Student: What are we starting from, and how does it sit? The target is a bacterial YCII-related domain-containing protein: MAHYLYRLTPVRGDLLVTGPTPTEAAHIAAHFTYLEALCRRGVVRLAGRTLDEGPDTFGLVIFDAVDESAARAVMEGDPAVVHGVMQARLWPFRIALP

The binder is an antibody Fv: VH: QVQLQESGPGLVKPSETLSLTCTVSGFSVSKYNSHWVRQAPGKGLEWLGVIDTQKETAYNTPFTSRLTISVDTSKNQFSLKLSSVTAADTAVYYCARGYWYYLDHWGQGTLVTVSS VL: EIVLTQSPDFQSVTPKEKVTITCRASQSLSLNIHWYQQKPDQSPKLLIKHIILRASGIPSRFSGSGSGTDFTLTINSLEAEDAATYYCQQGRQLPWTFGQGTKLEIK

The predicted pose of the binder on its target:
């Protein structure tokens, strides 16, 4: 098992000013359910987002996968990514402190 | 400064349509999600629904067949229509501005009484 | 739908005391619990957003905490002007829901 990180940012640039549309909110709710399930399975170690309401806000998911292909499948399976509400970028990651 | 103000009839007969308008100033209704919340006398807050900046709507489950929320960007207003009202619809009605996942500014509220 | 249950429904409090109000959700809430203050004959006012962040102009005696399904609003050193009804609200999913409210009165 290796550690990976993906960062989430909104696709729609003014989402943070307006708040989500009802459709966007539904996909964001599904995204949380997805991460909850992965946490229960021990795949996701930590998920969260910054609390600033500015343009630099982001979400973060730290998780385990056997290789980069598996890690990318986890990121691309996220409902927020699938439905184009959030865009994501994947990095291999090393946990230095718990 | 951000302001929201409800207007409309304070008395509505049973089976008729309750119609309210929210006039906003200090921001454009096209830039924020627009919400309606009500509060029956002596009771808690009940979220009714939202119209977003793309004019998509979502309504609380009990109201899906009776509630219409609309927006008029040229007048900087949004509106509520609730059909087939009964005494159970007597409440103070609030319009509110949505931001992220909360309501950051509220109107002063208007009491609507449903009575013969 | 996500049900929010507040405790207590009512509390009579002495000025300068610490007050805690709890909000329990029927399912896990990410960061999307918010608190409103409604003074008598007034509209609600946003008090705390995202569990812990005070809205603009809110005194530092107000704080929020919690995670998962259990959340708390704390007033450290109550003032007379804090007599109001307090509501929690979830924004995790539509429809948004409020707790039933907690009324605080000054002794």
């Amino acid at each position: 098992m290796a550690h990976y990180l993906y960062r989430l940012t909104p696709v729609r640039g003014d989402l943070l000013v307006t708040g989500p549309t009802p459709t966007e909110a539904a996909h964001i709710a599904a995204h949380f359910t997805y991460l909850e399930a992965l946490c229960r399975r021990g795949v996701v170690r930590l998920a969260g987002r910054t609390l600033d309401e500015g343009p630099d806000t982001f979400g973060l998911v730290i998780f385990d996968a056997v290789d980069e292909s598996a890690a990318r499948a986890v990121m691309e399976g996220d409902p927020a990514v699938v439905h184009g509400v959030m865009q994501a970028r994947l990095w291999p990651f090393r946990i230095a402190l718990p | 400064q951000v302001q929201l103000q409800e207007s409309g009839p304070g008395l509505v007969k049973p089976s008729e349509t309750l119609s309210l308008t929210c006039t906003v100033s200090g921001f454009s209704v096209s830039k924020y999600n627009s919400h309606w919340v009500r509060q029956a006398p002596g009771k808690g807050l009940e979220w009714l629904g939202v119209i977003d900046t793309q004019k998509e709507t979502a309504y609380n489950t009990p109201f899906t067949s009776r509630l219409t929320i609309s927006v008029d960007t040229s007048k900087n207003q949004f509106s509520l229509k609730l059909s087939s009202v009964t005494a159970a619809d007597t409440a103070v009605y609030y319009c509110a501005r949505g931001y992220w996942y909360y309501l950051d500014h509220w109107g002063q509220g208007t009491l609507v009484t449903v009575s013969s | 739908e996500i049900v929010l249950t507040q405790s207590p429904d009512f509390q009579s409090v002495t000025p300068k005391e610490k007050v805690t109000i709890t909000c329990r959700a029927s399912q896990s809430l990410s960061l999307n619990i918010h608190w409103y203050q409604q003074k008598p004959d007034q509209s609600p006012k946003l008090l705390i957003k995202h569990i812990i962040l005070r809205a603009s102009g809110i005194p530092s005696r107000f704080s929020g905490s919690g995670s998962g399904t259990d959340f708390t609003l704390t007033i450290n050193s109550l003032e007379a002007e804090d007599a109001a009804t307090y509501y929690c609200q979830q924004g995790r999913q539509l429809p948004w829901t409020f707790g039933q409210g907690t009324k605080l009165e000054i002794k």

Tutor: The structures and binding outcomes here are computed estimates, and none has been measured. Numbering is sequential along each chain. HC and LC mark the binder's heavy and light chains, and unmarked residues are the target's.

HC CDR1 and CDR2 lie along the stretch from Val17 to Thr23, while HC CDR3 reaches Leu16, Pro20, Arg49 and Glu53. The LC covers Leu51, Phe32 and Thr33, and shares Pro22, Arg49 and Glu53 with the HC. Each candidate is made from the best design so far, the reference, and compared with it.

Student: LC Leu94, in CDR3, rests against Pro22. Does L94I affect binding?

Tutor: It seems to: predicted binding weakens. No reliable pose emerges, so the contacts can't explain why. Isoleucine branches closer to the backbone, which may fit less well in this particular interface.

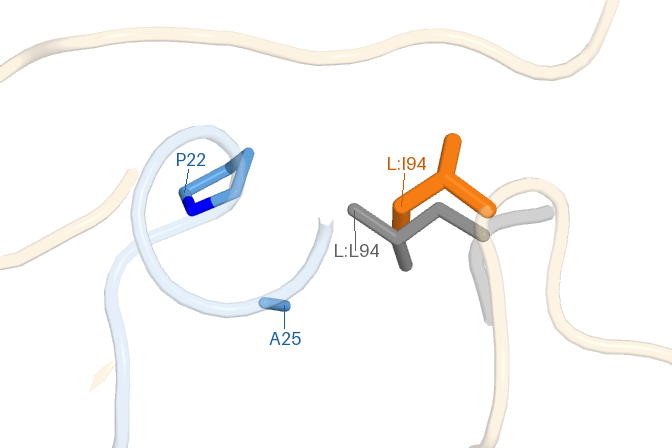
LC L94I is shown near target Pro22 and Ala25, with the old side chain gray, the new one orange and target residues blue. Only one of the repeated predictions is pictured each time, with dashes for its possible hydrogen bonds; the text follows the consensus of the predictions, so the two can differ.

Student: HC Tyr99, in CDR3, touches Leu16, Val17 and Glu53 and hydrogen-bonds to the Leu16 backbone. Up, down or flat after Y99W?

Tutor: Down, in the prediction. The binding geometry is uncertain, but tryptophan lacks the hydroxyl, and its broad, rigid rings may be awkward here.

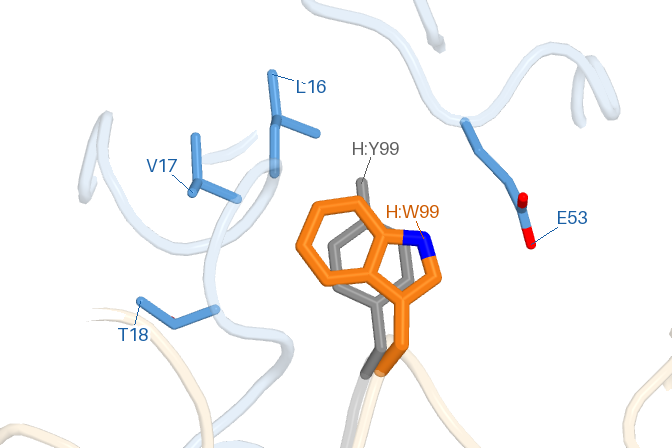
HC Y99W is shown with target Leu16, Val17, Thr18 and Glu53.

Student: LC Leu53, in CDR2, lies against Leu51. Would you label L53G a gain, a loss or neutral?

Tutor: A large predicted loss, with no dependable pose. Glycine probably gives up the hydrophobic contact between the two leucines and may loosen the loop.

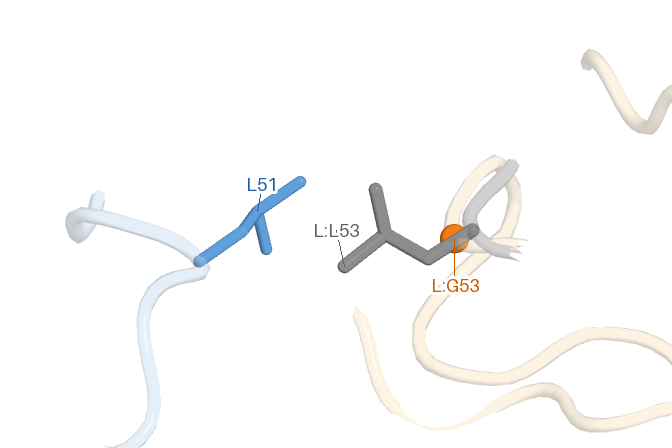
LC L53G is shown beside target Leu51.

Student: LC Gln93, in CDR3, only grazes Ala29. Quick check on Q93W: gain, loss or wash?

Tutor: A large computed loss. Where the tryptophan ends up is unclear, but there may be too little room for it beside the target's helix.

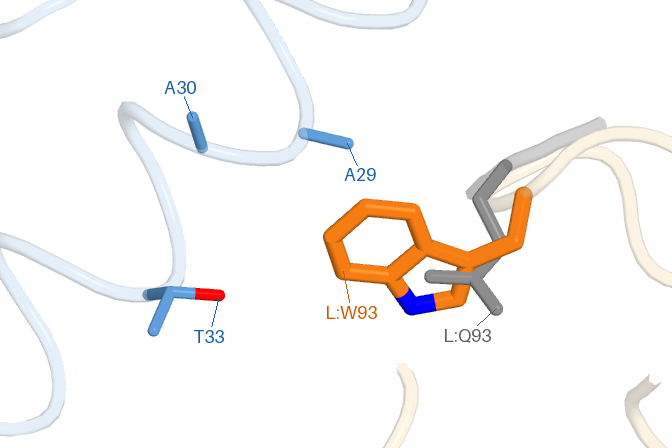
LC Q93W is shown with target Ala29, Ala30 and Thr33.

Student: LC Ile52, in CDR2, also leans on Leu51. Is I52T worth synthesizing for tighter binding?

Tutor: No, it is predicted to bind worse. Without a trustworthy structure I can only infer that the smaller, more polar threonine covers Leu51 poorly.

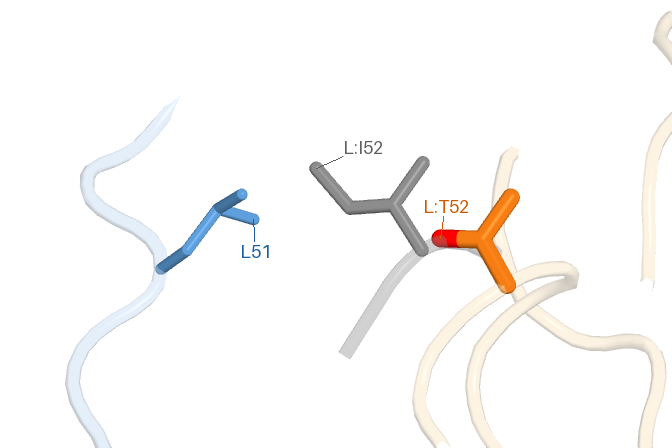
LC I52T is shown beside target Leu51.

Student: HC Ala58, in CDR2, sits against Pro22. Does A58D change binding?

Tutor: It appears to: modelled binding weakens sharply, and the pose is unresolved. Pressing a carboxylate against proline's nonpolar ring would likely strip away its water without supplying a partner.

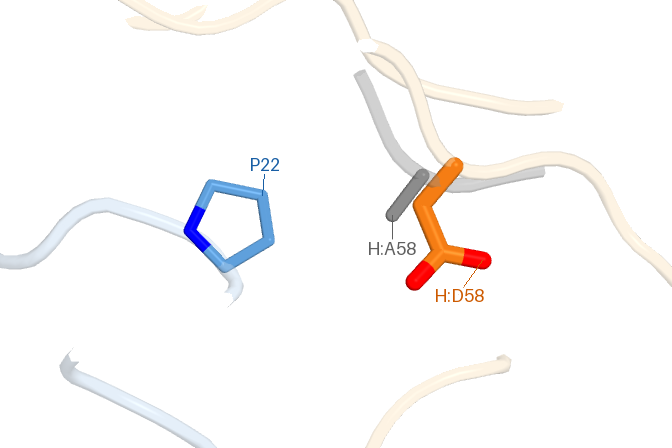
HC A58D is shown beside target Pro22.

Student: HC Gln54, in the same loop, just brushes Thr21. Is binding up, down or flat after Q54I?

Tutor: Flat, as computed. Isoleucine does settle against Thr21, but that contact apparently adds little, so the substitution isn't kept.

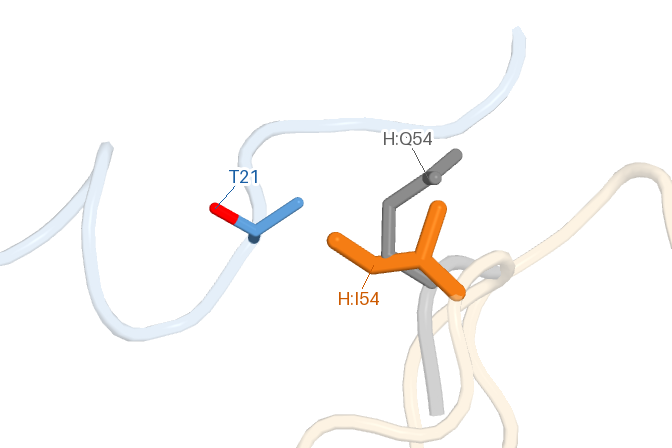
HC Q54I is shown beside target Thr21.

Student: HC Trp100, in CDR3, contacts Leu16, Arg49, Glu53 and Thr57, with a hydrogen bond to the Leu16 backbone. Is W100K a gain, a loss or neutral?

Tutor: A predicted loss, so the starting design is still the reference. The new contacts are uncertain, though a positive charge may sit badly between nonpolar Leu16 and positive Arg49.

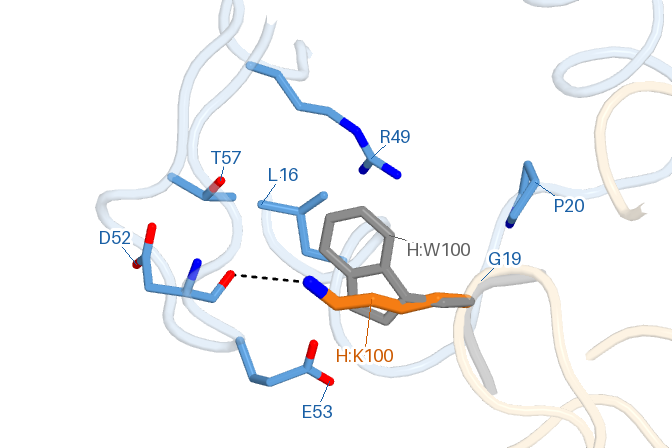
HC W100K is shown among target residues including Leu16, Arg49, Glu53 and Thr57.

Student: Back to HC Tyr99, against Leu16, Val17 and Glu53. Y99R: gain, loss or wash?

Tutor: A large predicted gain, and this candidate becomes the reference. Arginine forms a salt bridge with Glu53 and a hydrogen bond to the Val17 backbone. Packing is lost between HC Tyr101 and Pro20 and between LC Lys49 and Glu53. The new charge pair, which neither tyrosine nor tryptophan can offer, probably outweighs that.

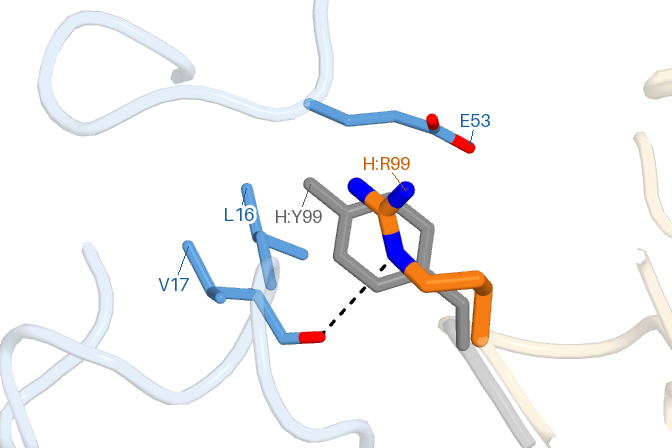
HC Y99R is shown with target Leu16, Val17 and Glu53.

Student: HC Val50, in CDR2, hardly reaches Pro22. Is V50D worth making if I want tighter binding?

Tutor: No, it is expected to bind far worse. There is no convincing pose, but aspartate may bury an unpaired charge near Pro22 or disturb the antibody's own packing.

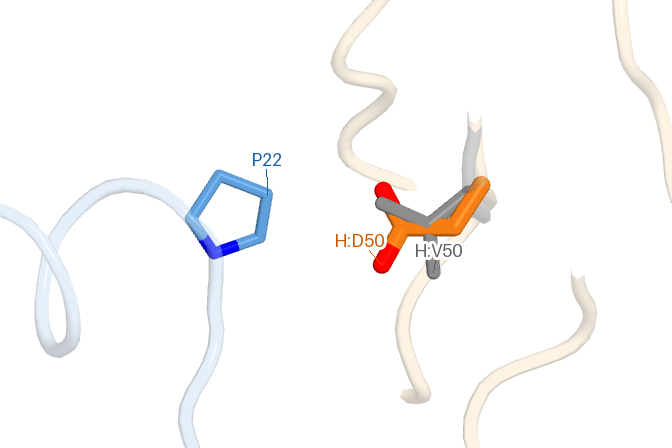
HC V50D is laid onto the reference's pose beside target Pro22.

Student: HC Gly98, in CDR3, has a glancing contact with Thr18. Tell me whether G98R affects binding.

Tutor: It seems to: predicted binding falls steeply. The arginine can't be placed with confidence. The loop may need glycine's small size or its backbone freedom.

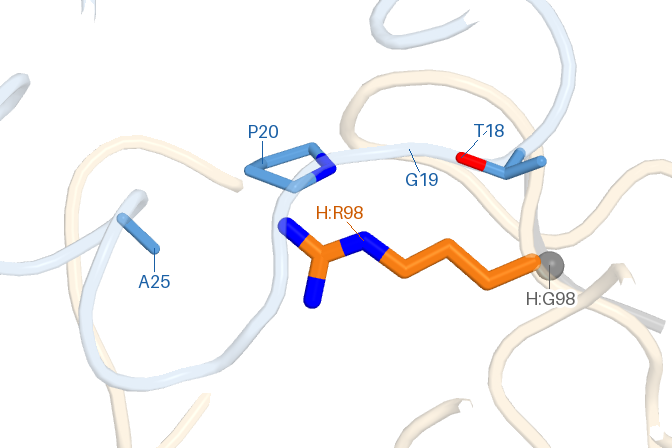
HC G98R is shown with target Thr18, Gly19, Pro20 and Ala25.

Student: HC Trp100 now lies against Leu16, Pro20 and Arg49. Up, down or flat after W100Q?

Tutor: Flat, by prediction, so tryptophan stays. Glutamine contacts Leu15, Leu16 and Pro20, while HC Asn33 picks up Gly19 and LC His50 picks up Leu51. The rings thus seem dispensable, and lysine's trouble may be its charge, although that candidate has a different reference.

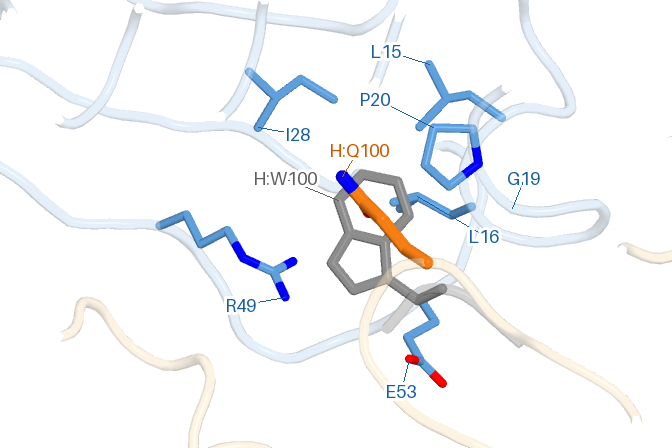
HC W100Q is shown among target residues including Leu15, Leu16, Pro20 and Arg49.

Student: Next door, HC Tyr101 only skims Pro20, Ile28 and Arg49. How would you label Y101L: gain, loss or neutral?

Tutor: A large computed gain, carried forward as the new reference. Leucine nestles against Pro20. HC Trp100 gains contact with Ile28 and a backbone-to-backbone hydrogen bond with Leu16, and HC Asn33 meets Gly19. In exchange, HC Arg99 loses its hydrogen bond to Val17, HC Trp100 leaves Arg49, and LC Ser30 leaves Phe32. The smaller hydrophobic side chain plausibly lets the CDR seat more snugly around Pro20.

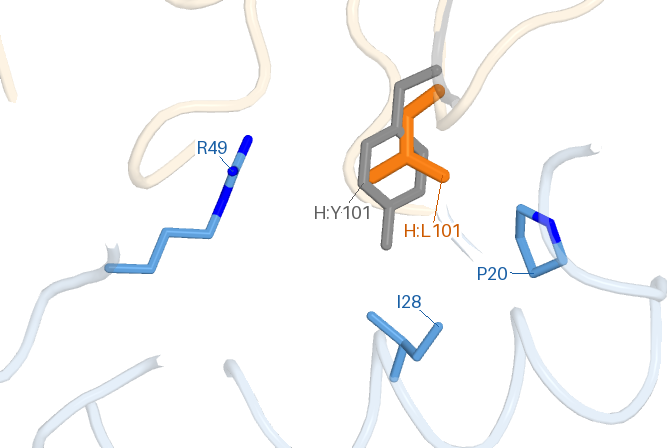
HC Y101L is shown with target Pro20, Ile28 and Arg49.

Student: HC Thr53, in CDR2, touches Thr18. Quick check on T53Y: gain, loss or wash?

Tutor: A predicted wash, and it isn't kept. Tyrosine contacts Arg12 and Thr21 and hydrogen-bonds to Arg12, while HC Asn33 trades its Gly19 contact for a hydrogen bond to the Thr18 backbone. These exchanges may simply cancel.

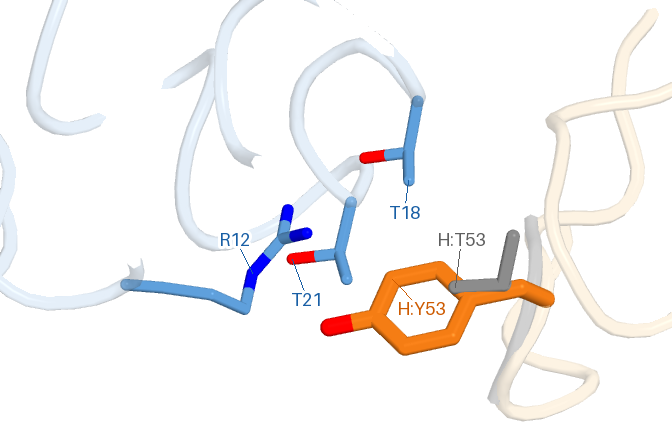
HC T53Y is shown with target Arg12, Thr18 and Thr21.

Student: Its neighbour HC Asp52 sits against Thr21 and Pro22. Is D52S worth synthesizing?

Tutor: Yes, likely: predicted binding improves, and this becomes the reference. Serine keeps only the Thr21 contact, so added contacts don't explain it. A small neutral residue may be cheaper to bury than an aspartate with no charged partner on the target.

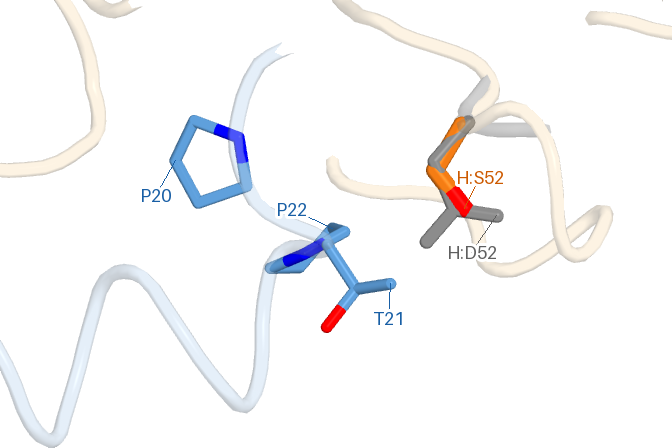
HC D52S is shown with target Pro20, Thr21 and Pro22.

Student: LC Ser28, in CDR1, hydrogen-bonds to Glu36. Does S28G affect binding?

Tutor: It doesn't appear to in the prediction, so serine stays. Glycine loses the bond and scarcely meets Glu36. Water may replace that bond at little cost.

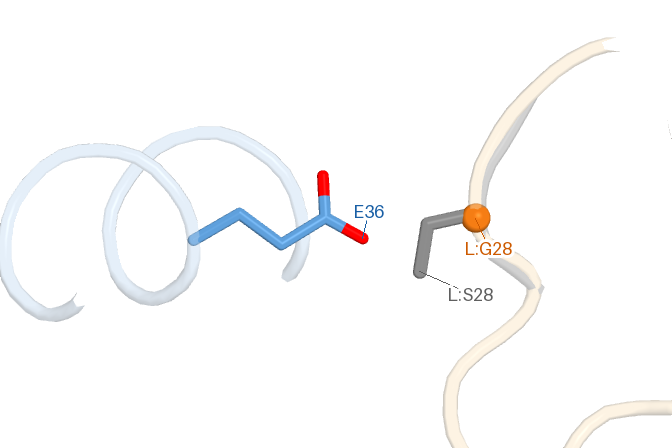
LC S28G is shown beside target Glu36.

Student: LC Asn32, also in CDR1, rests on Phe32. Up, down or flat after N32S?

Tutor: Flat, as modelled, and the reference holds. The new serine makes no lasting target contact, but LC Ser30 now meets Phe32, which may compensate.

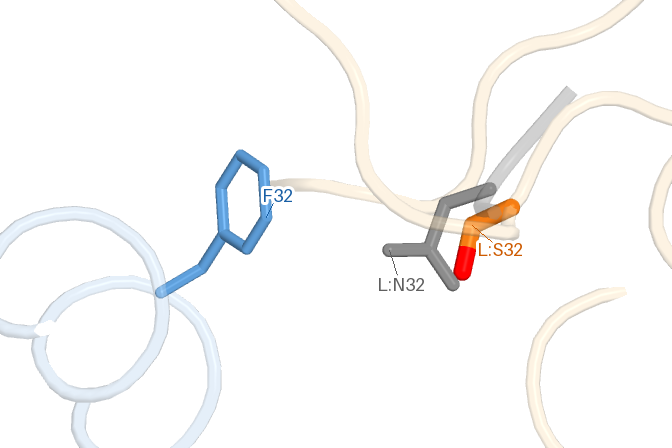
LC N32S is shown beside target Phe32.

Student: LC Leu94 now touches both Pro22 and Ala25. On this reference, is L94I a gain, a loss or neutral?

Tutor: Neutral, by prediction, so leucine stays. Isoleucine keeps Pro22 and loses Ala25. The same substitution hurts the starting design, so perhaps the improved interface better tolerates a small change in shape.

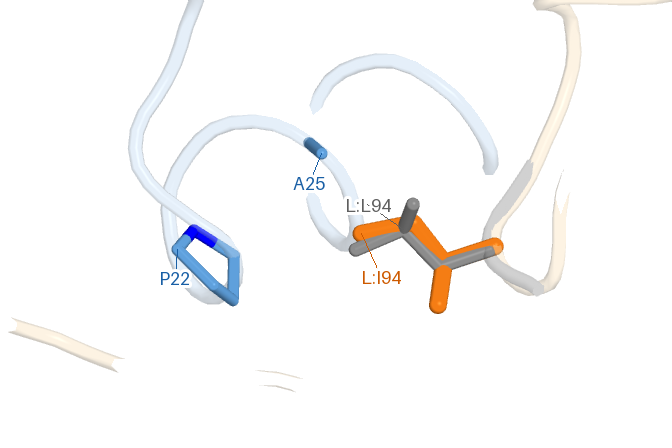
LC L94I is shown with target Pro22 and Ala25.

Student: Which design comes out best overall?

Tutor: The one with HC D52S+Y99R+Y101L, predicted to bind far better than the start, with a confidently modelled interface: VH: QVQLQESGPGLVKPSETLSLTCTVSGFSVSKYNSHWVRQAPGKGLEWLGVISTQKETAYNTPFTSRLTISVDTSKNQFSLKLSSVTAADTAVYYCARGRWLYLDHWGQGTLVTVSS VL: EIVLTQSPDFQSVTPKEKVTITCRASQSLSLNIHWYQQKPDQSPKLLIKHIILRASGIPSRFSGSGSGTDFTLTINSLEAEDAATYYCQQGRQLPWTFGQGTKLEIK

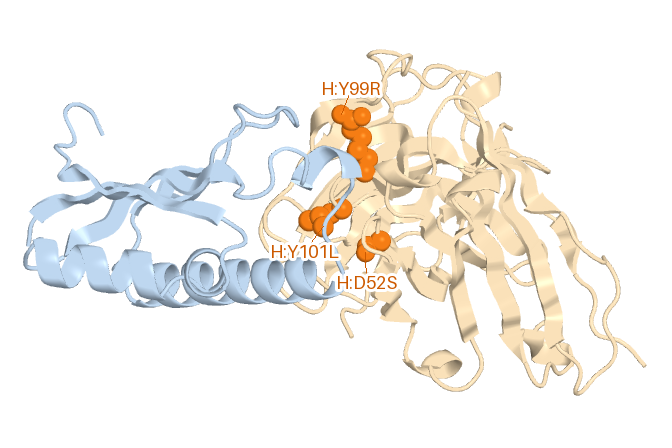
The final complex shows the target in pale blue, the binder in pale orange and the substituted side chains as orange spheres.

Student: So what does this target want from a binder?

Tutor: The predictions favor a positive side chain at HC 99 for Glu53, which also engages HC Tyr102, LC Lys49 and LC His50. Along Pro20, Thr21 and Pro22, they favor compact, uncharged partners: leucine at HC 101, serine at HC 52 and alanine at HC 58. Leu51 appears to want hydrophobic cover from LC Ile52 and LC Leu53, while HC 100 accepts tryptophan or glutamine against Leu16.

They argue against aspartate at HC 50, 52 or 58 near Pro22, lysine at HC 100, arginine in place of HC Gly98, and tryptophan at HC 99 or LC 93. Adding or removing contacts at HC 53, HC 54, LC 28 or LC 32 changes little. Predicted binding benefits most from pairing the charge of Glu53 and fitting closely around Pro20.